How does a nanobody hold on to a helical surface where greasy and charged side chains lie side by side? Leucine and isoleucine offer shelter from water, while burying a neighboring lysine or glutamate costs energy unless it finds a partner. That is the problem on this face of isopentenyl-diphosphate delta-isomerase from Bacteroidota. All structures and binding outcomes here come from computation, and none has been measured.

Target sequence: MERNKVILVDENDSVLGEMDKIDAHKQGHLHRAFSVFIFNNKGELLLQQRAEQKYHGAGLWTNTCCSHPQPGEDVLTSAEERLNHEMGLQSTLKFSHAFVYKSEVENNLIEHEYDHVFTGYIAGEPNINKDEVQDYKWMSLSEILEDIKNSPEIYTSWFKIALPQVIIDMEKNVL

Starting nanobody: EVQLVESGGGLVQAGGSLRLSCVASGITFDLDFMAWYRQPPGNERDWVATIFDEQTHYADSVKGRFTVSRDNAKNTLYLQMNSLEPEDTATYYCWDVLLKIWGQGTLVTVSS

Numbering runs sequentially along each chain, without an antibody scheme. Edits are always in the binder, and each design is built on and compared with the best design so far, initially the starting nanobody.

What happens with F52M/L98F? F52, in the CDR2 loop, rests against target L145 and P164, while L98, in CDR3, meets target S142 and L145.

Prediction: A large loss, with no reliable bound structure. Flexible methionine may replace the flat ring poorly, or the new phenylalanine may crowd its neighbors.

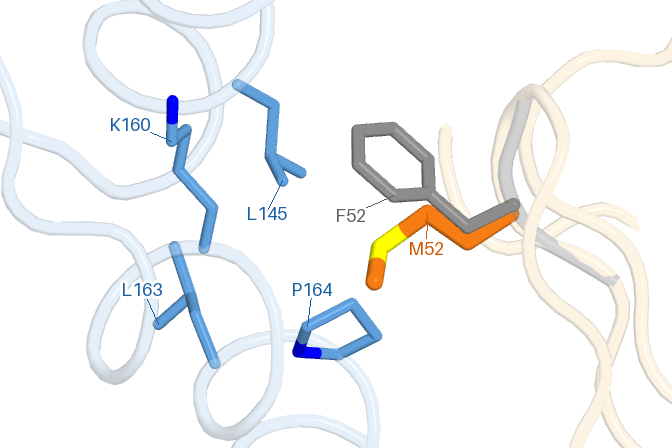
F52M overlaid on the earlier pose near target L145 and P164, with the old side chain gray, the new one orange and target residues blue. Throughout, dashed lines are the polar contacts of just the one model drawn; the text goes by what most predictions agree on, which may be fewer bonds.

How does L98F fare in a different pairing, V97L/L98F? V97, also in CDR3, only grazes target I167, I168 and E171.

Prediction: Predicted affinity decreases, and the binder's placement is uncertain. Both edits add bulk, so this part of CDR3 may be short of room.

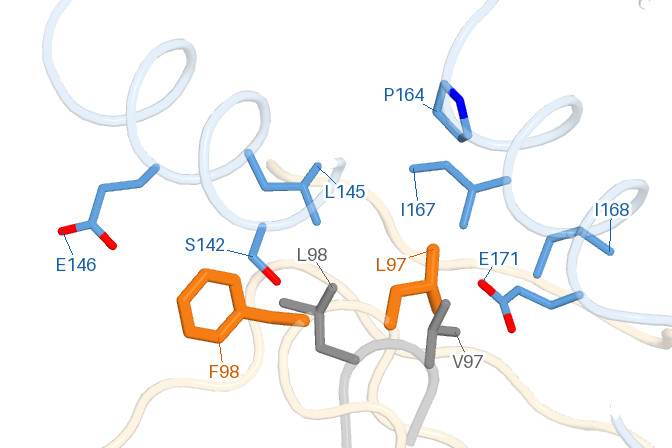
V97L and L98F with target L145, I167, I168 and E171.

What about F33M/Q55N/V97S? F33, in CDR1, lies against target L145, P164 and I167. Q55, in CDR2, hydrogen-bonds to the backbone of target K160, and V97 makes its glancing contacts.

Prediction: The combination is predicted to be very damaging, leaving no dependable pose. Losing a ring from the hydrophobic patch is a plausible cause, though shortening the amide or making position 97 polar could contribute.

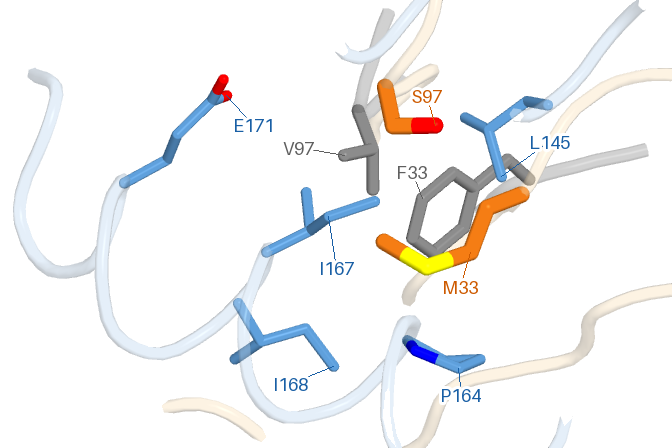
F33M and V97S beside target L145, P164, I167 and I168.

Where does F33Y/Q55M lead, starting from that same ring contact and backbone hydrogen bond?

Prediction: Predicted affinity is much lower, and no convincing complex forms. Tyrosine may push a hydroxyl into nonpolar surroundings, and methionine cannot make glutamine's hydrogen bond.

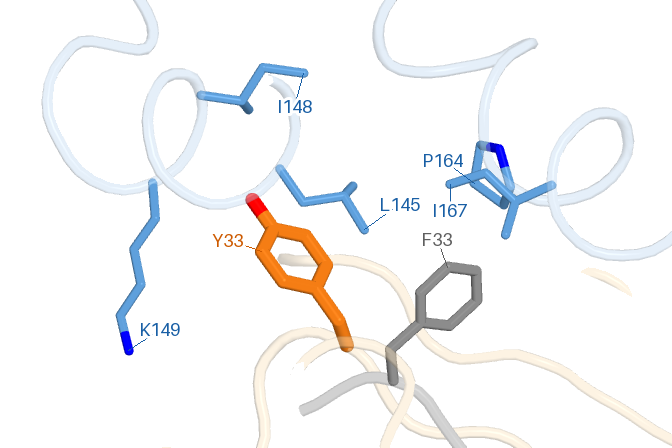
F33Y among target L145, I148, P164 and I167.

What follows from D32Y/F33L/L98P? D32, in CDR1, forms a salt bridge with target K149, and F33 and L98 both touch target L145.

Prediction: A large predicted loss, without a trustworthy pose. A charge pair and a ring disappear while proline constrains CDR3, and any of these could be responsible.

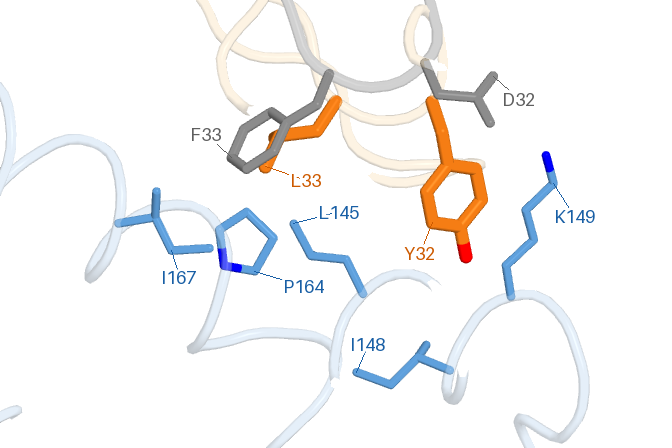
D32Y and F33L near target L145, K149 and P164.

What does F33L/F52N do to the two rings that share target L145 and P164?

Prediction: Predicted affinity decreases sharply, and the model cannot settle on a pose. A smaller hydrocarbon and a polar amide probably cover this patch less well.

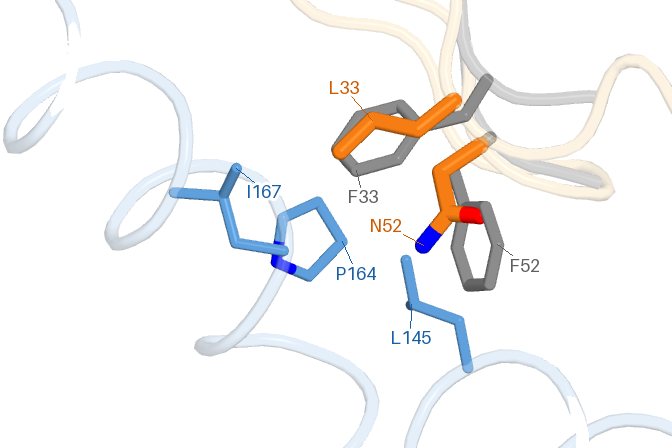
F33L and F52N with target L145, P164 and I167.

How about F29A/Q55I/H57N? F29, in CDR1, has no lasting target contact. Q55 bonds to the target K160 backbone, and H57, in CDR2, brushes target I161 and Q165.

Prediction: A predicted gain, and this becomes the best design so far. I55 now leans on target K160, N57 keeps the light contacts, and A29 makes none. Lysine's hydrocarbon stem may suit branched isoleucine, although the three edits share the credit.

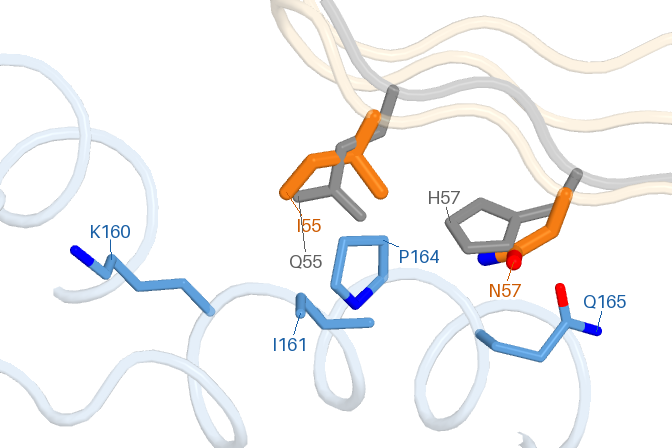
Q55I and H57N beside target K160, I161 and Q165.

With those edits carried forward, what does W95Y/K100Y bring? Both CDR3 residues engage target E171, W95 through a hydrogen bond and K100 through a salt bridge.

Prediction: This pair is predicted to be severely damaging, and no reliable pose emerges. Tyrosine can donate a hydrogen bond but carries no positive charge, so the glutamate may be left poorly compensated.

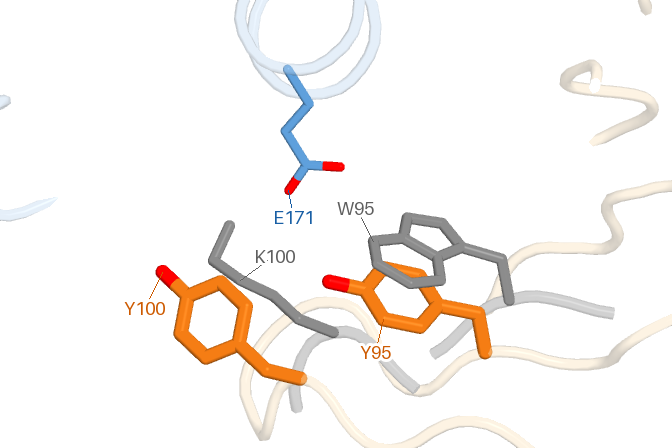
W95Y and K100Y near target E171.

What is the effect of D32I/F33Y/F52D? D32 pairs with target K149. Between them, F33 and F52 now cover target L145, K149, P164, I167 and I168.

Prediction: Far lower predicted affinity, with the binding arrangement unresolved. The edits remove a salt-bridging charge and put polar groups on the greasy patch, where a carboxylate is probably costly to bury.

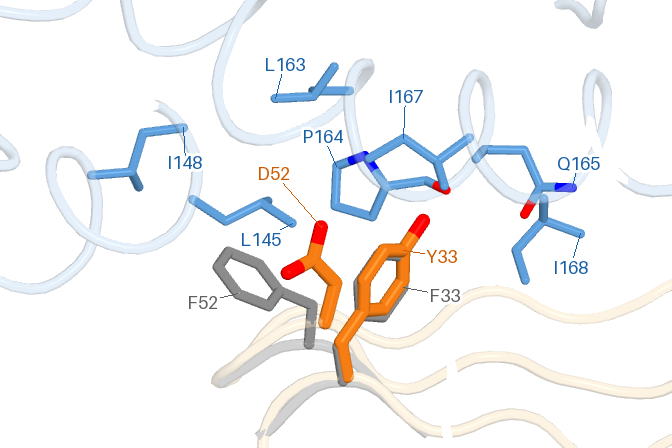
F33Y and F52D overlaid on the earlier pose near target L145, P164 and I167.

How does L98E/L99R change things in CDR3? L98 by now only skims target L145, and L99 has no consistent target contact.

Prediction: Predicted affinity increases, so both edits join the best design so far. E98 settles against target L145, while R99 stays clear of the target. Glutamate may offer its carbon stem to the leucine and its charge to nearby target K149, though its contribution is not isolated.

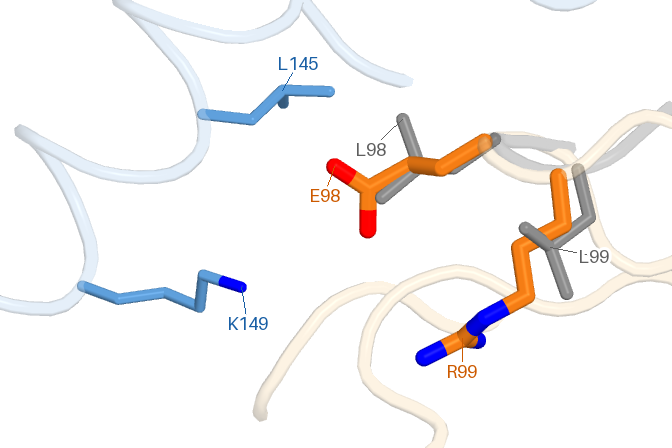
L98E and L99R with target L145 and K149.

What comes of F52Y/W95I? F52 contacts target L145, I148 and P164, and W95 both touches and hydrogen-bonds to target E171.

Prediction: The pair is predicted to be tolerated, with essentially no change, and is not kept. Y52 retains target L145 and P164, while I95 loses contact. Binder D30 replaces D32 in pairing with target K149, binder V97 gains target I168, and binder E98 nears the like charge of target E146. Gains and losses may cancel, and the W95 hydrogen bond appears dispensable here.

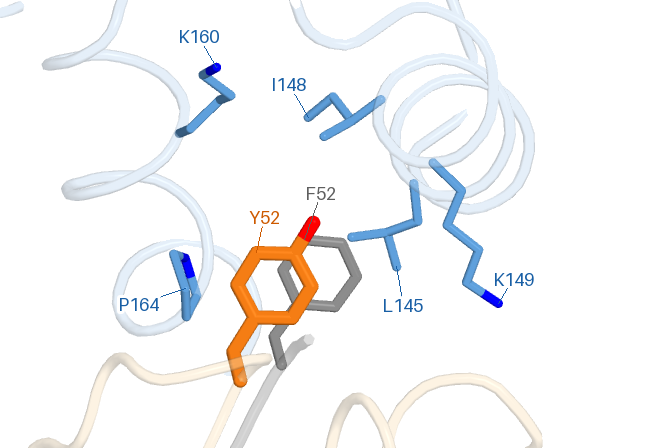
F52Y beside target L145, I148 and P164.

What should we expect of T28G/D53L? Neither T28 in CDR1 nor D53 in CDR2 keeps a regular contact with the target.

Prediction: A large predicted gain makes this the best design so far. L53 lies against target K149, and G28 makes no contact. Binder V97 takes over from F33 on target I168. Leucine probably shields the lysine's stem, though glycine could also help by letting CDR1 relax.

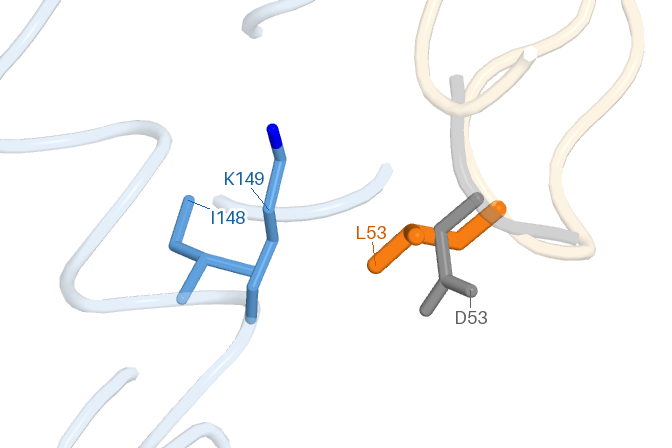
D53L next to target I148 and K149.

On that background, how does T50E/I55D fare? T50, in CDR2, lightly touches target P164, Q165 and I168, while I55 rests on target K160 and I161.

Prediction: Predicted affinity decreases steeply, with no credible pose. Despite the nearby lysine, two carboxylates probably pay too much for leaving water beside largely nonpolar surface.

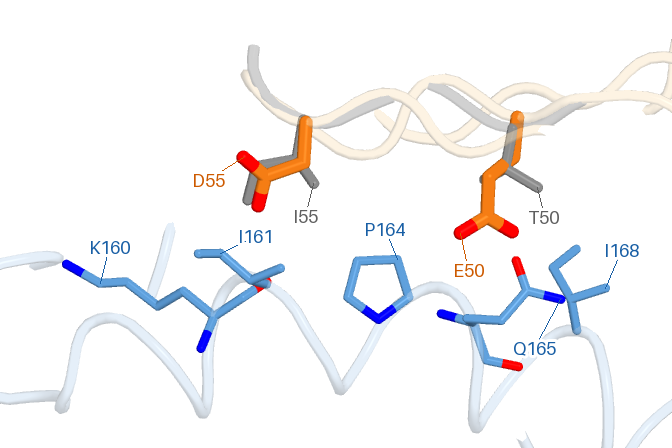
T50E and I55D overlaid on the earlier pose near target K160, I161, P164 and I168.

What happens with F52G/N57W? F52 covers target L145, I148 and P164, and N57 now hydrogen-bonds to target Q165.

Prediction: A large loss is predicted, and the binder shifts. W57 reaches target H97, I161 and Q165, but G52 scarcely meets target P164. Binder F33, L53 and I55 lose target I167, K149 and K160, respectively. New contacts elsewhere apparently cannot offset the missing ring and the displacement.

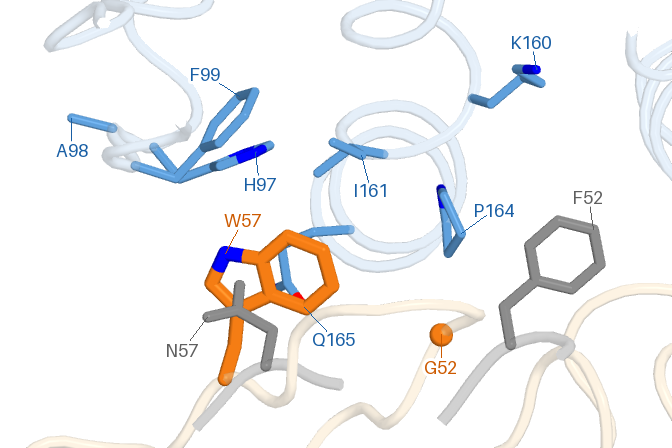
F52G and N57W with target H97, I161, P164 and Q165.

What about three tyrosines, F52Y/N57Y/V97Y? F52 and N57 start with those same contacts, and V97 sits against target I168.

Prediction: Predicted affinity is far lower. Y52 keeps only target P164, Y57 meets target I168, and Y97 spans target I167, I168 and E171. Binder I55 loses target K160 and I161, and framework W47 loses target Q165. Since F52Y was tolerated earlier, bulk at 57 or 97 is the likelier cause.

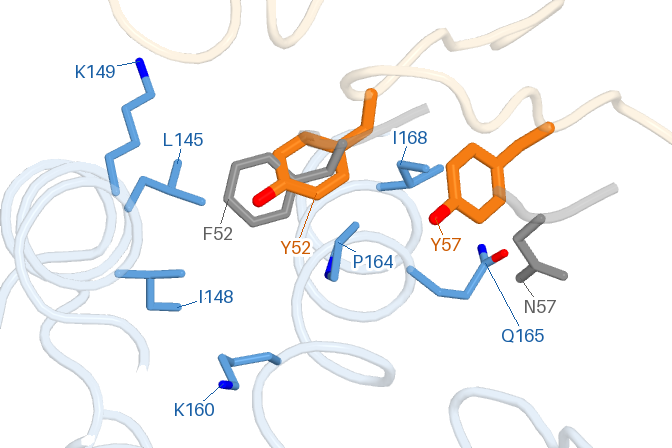
F52Y and N57Y near target L145, P164, Q165 and I168.

How does A35V/V97A turn out? A35, in CDR1, just reaches target I168, the residue that V97 rests on.

Prediction: The exchange is predicted to be damaging. Binder V35 and F33 now contact target I168, while A97 loses touch. Binder W47 leaves target K172, and W95 loses its hydrogen bond to target E171. Moving the bulk may change how the binder sits on this helix.

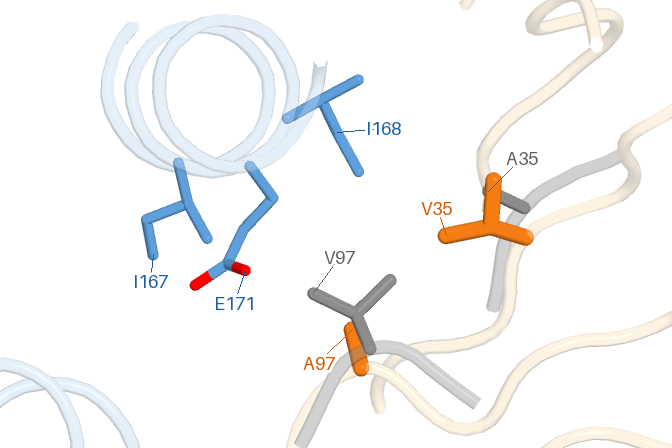
A35V and V97A beside target I167, I168 and E171.

The best design overall carries T28G/F29A/D53L/Q55I/H57N/L98E/L99R, with a confidently modelled interface and much higher predicted affinity than the start.

Final sequence: EVQLVESGGGLVQAGGSLRLSCVASGIGADLDFMAWYRQPPGNERDWVATIFLEITNYADSVKGRFTVSRDNAKNTLYLQMNSLEPEDTATYYCWDVERKIWGQGTLVTVSS

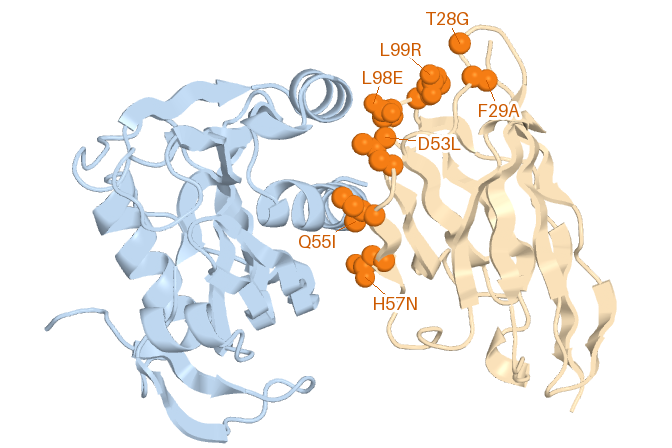
The final complex, with the target pale blue, the binder pale orange and side chains that differ from the start as orange spheres.

So what does this target want? The predictions favor an aromatic center, with binder F33 and F52 covering target L145, I148, P164 and I167. Every design that altered F33 fared much worse, while tyrosine at 52 was tolerated in one setting. Framework W47 and a modest valine at 97 cover target I168.

Around that center, the predictions favor branched hydrophobic side chains against the target's lysines, binder L53 on K149 and I55 on K160, with polar partners at the rim. Binder D32 and E98 form salt bridges with target K149, binder K100 and W95 engage target E171, and binder N57 hydrogen-bonds to target Q165.

They disfavor small or charged replacements for the central rings, acids at 50 and 55, and large rings at 57, 97 and 98. Because the edits always came in groups, these preferences are inferred from combinations and remain less certain for any single position.